Q: What surface of the target, protease YdeA, does this minibinder cover?

A: A patch of strands with neighbouring loops and a short helix, mixing nonpolar side chains with acidic ones. All structures and outcomes here are computed, and none comes from an assay.

Q: Here is the target: MANIAVVMVDGVADWEIGVVLPAAREWFGDQVAIASIDGQPVQSIGGLRITPDFALSDLAPLEADLWILPGSERWQAGEIPGLSGLLVKRVQQQRPVAAICGATIALAYAGLLDDRAHTSNTLAFLQEHVVPYAGATHYRHEKVVAADGVITAPGTSPVGFALACMRLLHPERTDMLAQLRGMFAGEFV

And the starting binder: MTEEERNKQRAARVAEALRQEALAKGMTSDEFKAAAKRLLDEHADEPEQFKAFLRKFVADVWFDLYR

The two are predicted to dock like this:
């Protein structure tokens, strides 16, 4: 059983967490809590109103086994005050973070992609939205990258993202990981 | 027993005391978060390893009680 904190900004991309969260809770027996930056509700792209369990300031004293940062266009609006420091501290303490789509911008602002294998929507996406972006030589043209407890993915890889998160938390659950992969593998073949 | 094991055991006892207080008082999640913050502040001068264990165990208690 792992404890997962989802750090949301307004306009969260529903599909990016639509596999990982239910898989974690129902198949792997994990617990999920939601944080927003100021503790106020957020609205998803799909129009869901989400009431968080925590403000970001509350989450910092209370540790979870994994932080998941789902994408949103709001990540493009610039660095969120205080978040980079929390992300750096978390990674320095060898505690995992996973970011998908626009949330990879937050990892880049924190300097966590400078010397670490990673991916995003595209290389150009990070170059455009993070100035300066220093991680280009470590960018991978892959559907998901896991390196040193940091997971990154494009917004088009929600299943691969879920598999990487669950493999990190539950590496021994090989049969369940295979079942999760198999469930979604055939949609467009 | 190593210093790490001693710090871990002590942090576990402190977090368990918070769990028992929360159960006895029927604390809401918000009341628990406030009590947890006070507890962490009370131990601010402790060794970093102890504080890291305490933060983890207090989080585990919150997840057990409220999620």
């Amino acid at each position: 059983m792992a404890n997962i904190a989802v750090v949301m900004v307004d306009g969260v991309a529903d599909w990016e967490i639509g596999v990982v969260l239910p898989a974690a809770r129902e198949w792997f027996g994990d617990q999920v809590a939601i944080a927003s930056i100021d503790g106020q509700p957020v609205q998803s792209i799909g129009g869901l109103r989400i009431t968080p369990d925590f403000a970001l300031s509350d989450l910092a004293p209370l540790e979870a086994d994994l932080w998941i940062l789902p994408g949103s266009e709001r990540w493009q609006a610039g660095e969120i005050p205080g978040l980079s420091g929390l992300l750096v501290k978390r990674v320095q303490q060898q505690r995992p973070v996973a970011a998908i789509c626009g949330a990879t911008i937050a990892l880049a602002y924190a300097g966590l992609l400078d010397d670490r294998a990673h991916t995003s929507n595209t290389l150009a996406f990070l170059q455009e939205h993070v100035v300066p972006y220093a991680g280009a030589t470590h960018y991978r043209h892959e559907k998901v990258v896991a390196a040193d407890g940091v997971i990154t993915a494009p917004g088009t890889s929600p299943v691969g993202f879920a598999l990487a998160c669950m493999r990190l938390l539950h590496p021994e659950r090989t049969d369940m990981l295979a079942q999760l992969r198999g469930m979604f593998a055939g949609e467009f073949v | 027993m190593t210093e790490e094991e001693r710090n871990k055991q002590r942090a576990a006892r402190v977090a368990e005391a918070l769990r028992q207080e929360a159960l006895a008082k029927g604390m809401t999640s918000d009341e628990f978060k406030a009590a947890a913050k006070r507890l962490l502040d009370e131990h601010a001068d402790e060794p970093e390893q102890f504080k890291a264990f305490l933060r983890k165990f207090v989080a585990d208690v919150w997840f057990d009680l409220y999620r």

How do they meet?

A: Mainly through the binder's third helix. Its W62 and F63 lie against the target's strands and loops, while K56 and the terminal R67 form salt bridges with target D65 and D53. This design is the first reference, and each variant is built on and compared with the best so far.

Q: How would K56D change engagement with the target?

A: It weakens predicted engagement. The lysine's salt bridge partner, target D65, would now face another acid, and no reliable pose emerges. Charge repulsion is a plausible cause.

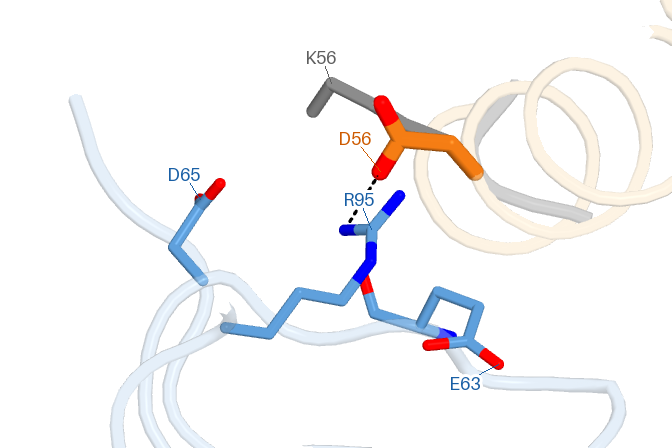
K56D near target E63, D65 and R95, with the old side chain gray, the new one orange and target residues blue. Each close-up shows one of several predicted models, with close polar atoms joined by dashes; the text goes by what most predictions agree on, which may be fewer bonds.

Q: Does K56N leave binding intact?

A: No, it impairs predicted binding. Asparagine gives up the bridge and only grazes target E63 and R95. A neutral residue also falls short, suggesting that lysine's charge or reach is useful here.

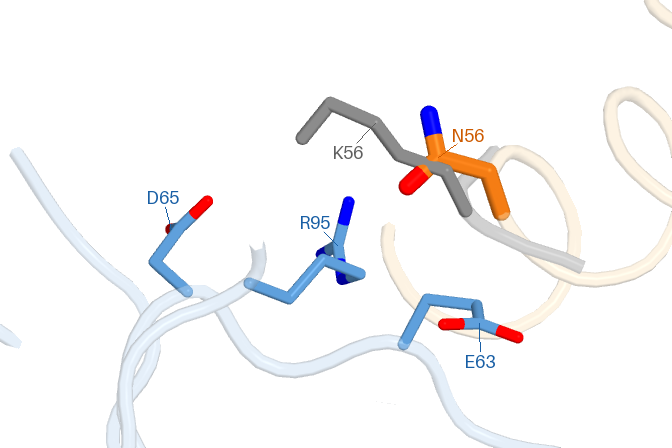
K56N beside target E63, D65 and R95.

Q: Would K33M, A36F and W62N together make it bind any differently?

A: Yes, far more weakly in the prediction, with no dependable pose. Binder K33 hydrogen-bonds to the backbone of target D53, which methionine's side chain cannot do, and W62 covers target A33, D53 and F54. Binder A36 has no lasting contact. Losing the large ring may matter, but the effects cannot be separated.

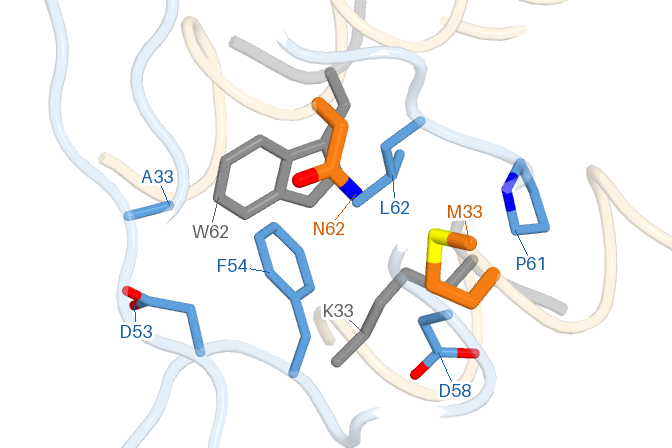
W62N and K33M with target A33, D53, F54 and D58.

Q: Is F63N affinity-enhancing, affinity-reducing or neutral?

A: Strongly affinity-reducing, as modelled. The phenylalanine rests against target N3, I4, Q31, A33 and A64, and with asparagine the binder has no convincing placement. A small polar group probably cannot cover this stretch of strands.

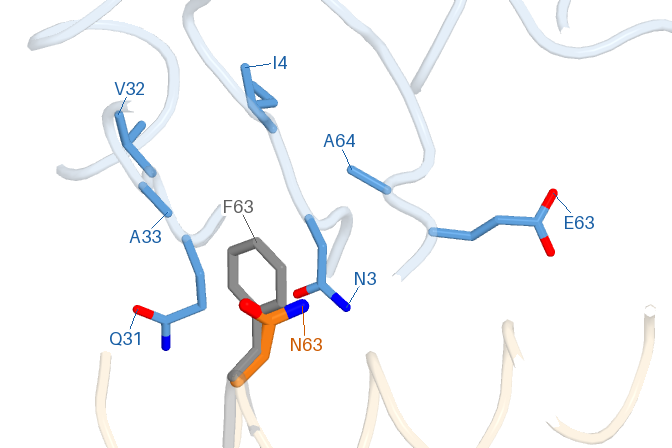
F63N laid onto the reference pose, near target N3, I4, Q31 and A33.

Q: Suppose E48N were introduced. What would happen to binding?

A: Probably little change at all. Neither residue keeps contact with the target. Elsewhere, binder A59 gains target L59, binder F63 loses target A64, and the K56 bridge disappears, so that particular pairing seems dispensable. The starting design remains the reference.

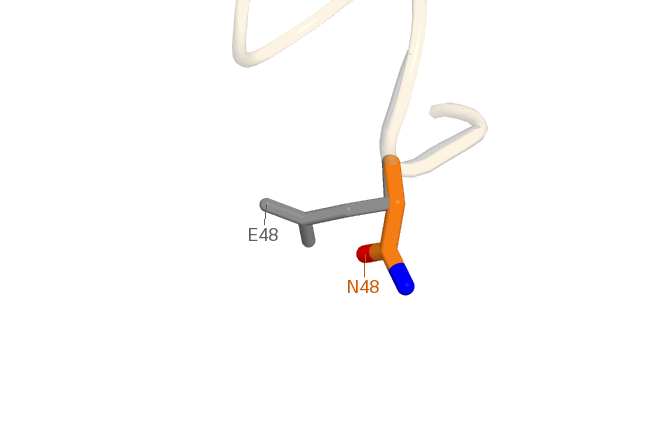
E48N, with the old binder laid onto the new pose and no target residue close enough to draw.

Q: If F63W and R67K were the only differences, would binding remain the same?

A: No, it is predicted to increase. Tryptophan keeps target N3, I4, Q31 and A33, trading A64 for V32 and A60. Lysine keeps the bridge to target D53, reaches A33 and hydrogen-bonds to the V32 backbone. Fuller coverage of the strands apparently outweighs losing binder R55's contact with target E63, the K56 bridge and binder D60's hydrogen bond to target N3. Neither substitution can be credited alone, and both enter the new reference.

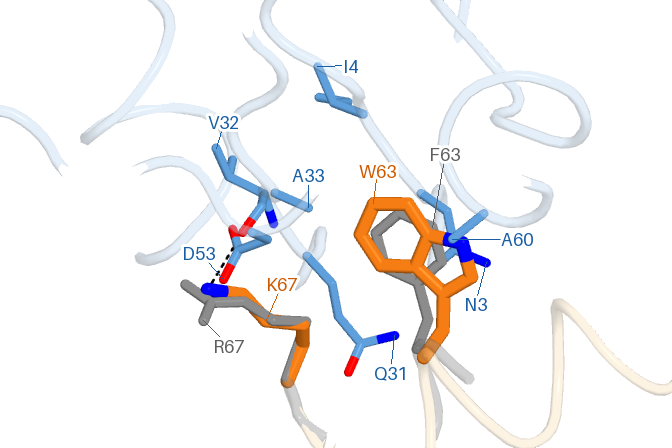
F63W and R67K against target N3, I4, Q31, V32, A33 and D53.

Q: What would K56E, W62N and K67S do to engagement?

A: They sharply weaken modelled engagement, leaving no reliable pose. An acid now sits near target E63 and D65, the ring over target F54 is gone, and serine lacks the charge to pair with target D53. Any of these could contribute.

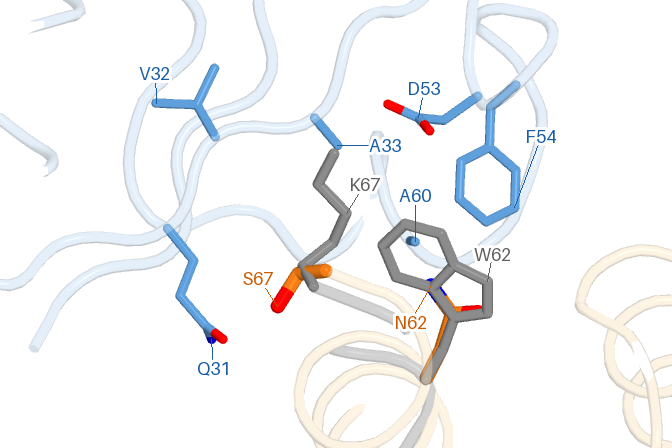
K67S and W62N laid onto the reference pose, near target V32, A33, D53 and F54.

Q: Does binding survive R55E with K56Q?

A: It is impaired in the prediction. Binder R55 leans on target L59, whereas glutamate only brushes target A60 and K89. Glutamine loses even K56's faint contact with target E63 and D65. Removing positive charge beside those acids is a likely, though unisolated, cause.

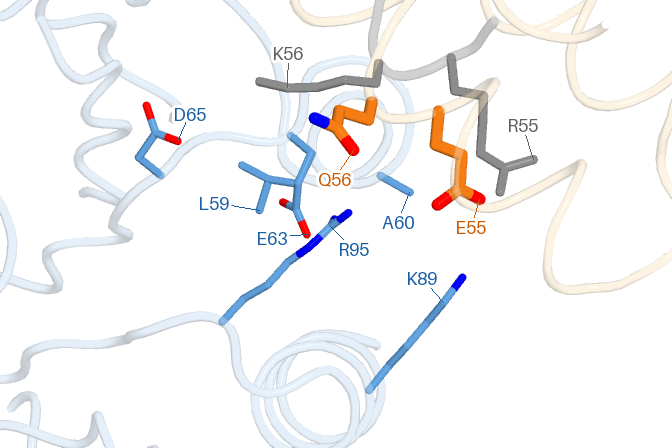
R55E and K56Q near target L59, E63, D65 and K89.

Q: Would W63K bind any differently from the reference?

A: Yes, it is expected to bind much more weakly. The tryptophan's broad contact, including target I4, V32 and A33, gives way to an uncertain pose. Lysine is long but narrow and charged. Together with F63N, this suggests the site wants an aromatic face.

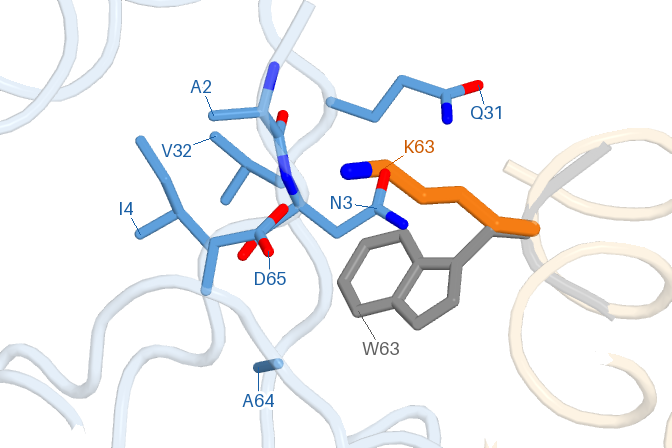
W63K laid onto the reference pose, near target N3, I4, Q31 and V32.

Q: How would you classify W62I?

A: Affinity-enhancing, by prediction. Isoleucine gives up target A33 and D53, keeps F54 and A60, and adds L59, while the K56 bridge to target D65 returns. A compact, branched side chain seems to fit this nonpolar spot better than a large ring. This variant becomes the reference.

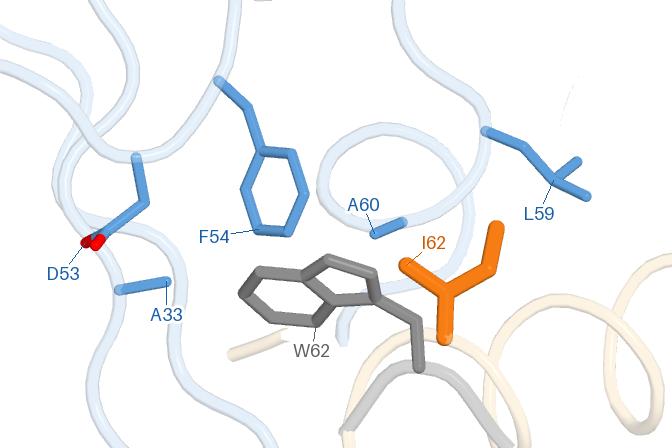
W62I among target A33, D53, F54, L59 and A60.

Q: Suppose K56Y and I62W were introduced. What then?

A: Binding would probably weaken greatly. Tyrosine loses the bridge and merely skims target E63 and R95. Tryptophan meets target A33, D53 and P61 instead of F54, L59 and A60. The binder shifts: its K33 gains target D53 and D58, but its R55, V58 and A59 all leave target L59, and R55 nears the like-charged target K89. Both substitutions may contribute.

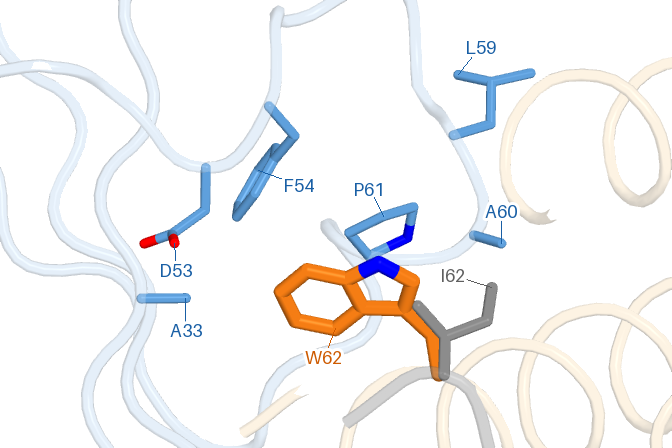
I62W with target A33, D53, F54, L59, A60 and P61.

Q: With I62F as the only difference, would binding stay the same?

A: No, the computed binding decreases. Phenylalanine keeps target F54 and A60 but misses L59, and a new contact there from binder L40 evidently does not compensate. Shape seems to matter as well as hydrophobicity.

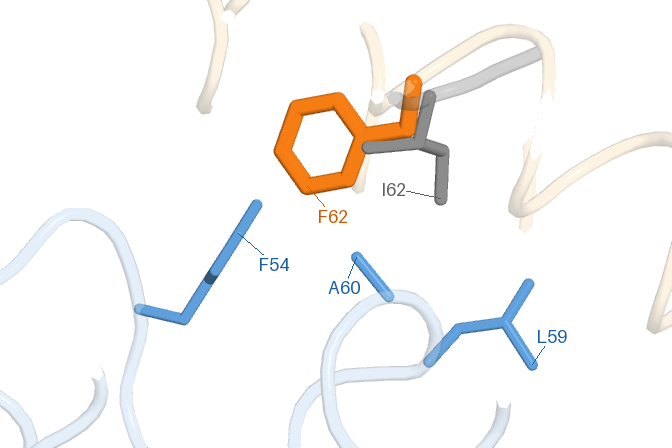
I62F beside target F54, L59 and A60.

Q: How would E31D, D60N and D64E change engagement?

A: They strengthen predicted engagement, and all are carried into the reference. Binder position 31 stays out of contact, N60 keeps the hydrogen bond to target N3, and position 64 loses a marginal touch on target Q31. Binder K56 gains a hydrogen bond to the target E63 backbone. Shedding a negative charge may suit this acidic surface, but the contacts do not clearly explain the gain.

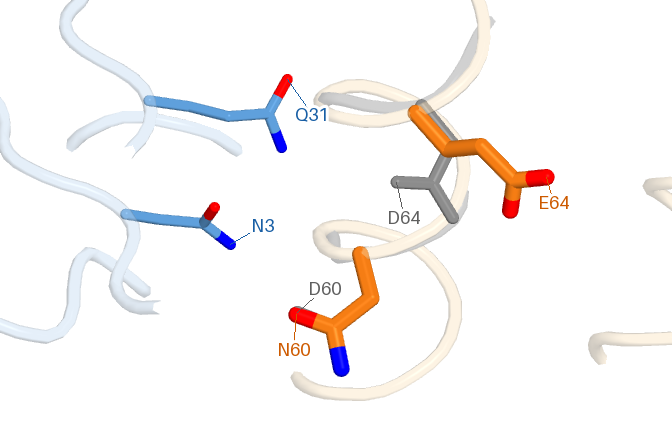
D60N and D64E near target N3 and Q31.

Q: Do L40Y, I62F and E64Y leave binding intact?

A: No, they severely impair predicted binding, and no credible pose remains. Binder L40 only grazes target L59, E64 has no stable contact, and I62 sits against target F54, L59 and A60. I62F is already unfavorable alone, and the tyrosines may add crowding.

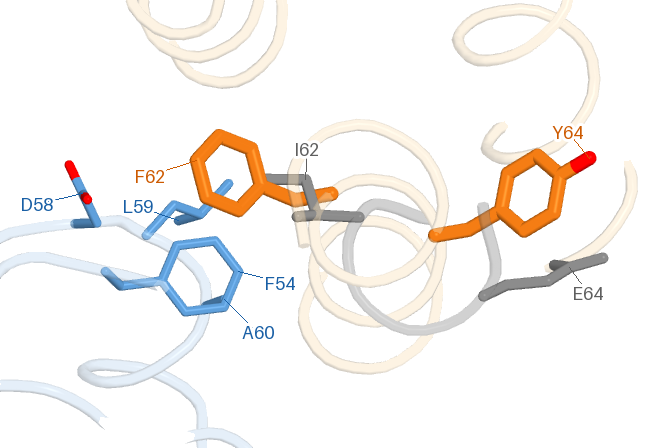
I62F and E64Y with target F54, D58, L59 and A60.

Q: Would I62A with K67M bind any differently?

A: Yes, more weakly, as modelled. Alanine loses target F54 and L59 and scarcely reaches A60. Methionine touches target A33, D53 and F54 but cannot hydrogen-bond to the V32 backbone. Binder N60 also loses its bond to target N3. New contacts from binder K33 and L40 apparently fall short, and the cost cannot be assigned to either substitution.

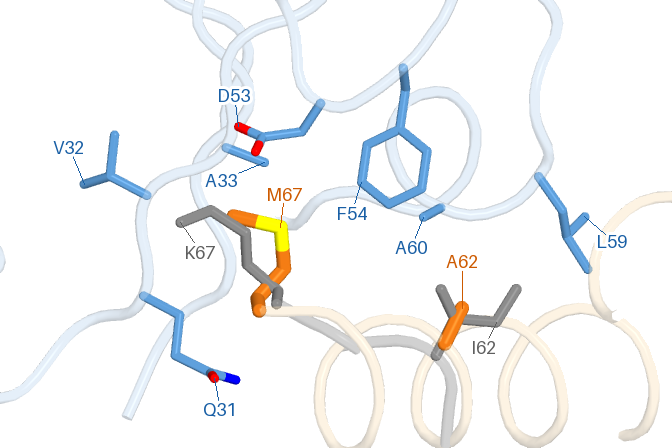
K67M and I62A near target V32, A33, D53, F54, L59 and A60.

Q: Which design comes out best overall?

A: The one carrying E31D, D60N, W62I, F63W, D64E and R67K. It is predicted to bind far better than the start, with a confidently modelled interface.

Its sequence is: MTEEERNKQRAARVAEALRQEALAKGMTSDDFKAAAKRLLDEHADEPEQFKAFLRKFVANVIWELYK

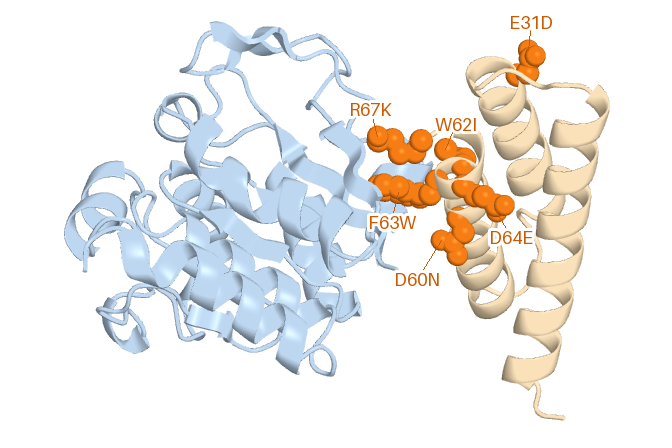
The final complex, with the target pale blue, the binder pale orange and side chains that differ from the start as orange spheres.

Q: What does this target want from a binder?

A: The predictions favor neighbouring nonpolar anchors of different shapes: a broad aromatic at binder position 63 over the target's strands, and isoleucine at 62 against target F54, L59 and A60. Binder V58 and A59 add cover over target L59.

Around them, they favor positive side chains, with binder K33, R55 and K56 pairing with target D58, E63 and D65. Binder N60 and K67 hydrogen-bond to target N3 and the V32 backbone. Direct support is clearest for K56, since the others change only in combinations.

They disfavor asparagine or lysine at binder position 63, rings in place of isoleucine at 62, and an acid or short neutral residue at 56. Small side chains at 62 also fare poorly, though only alongside other substitutions.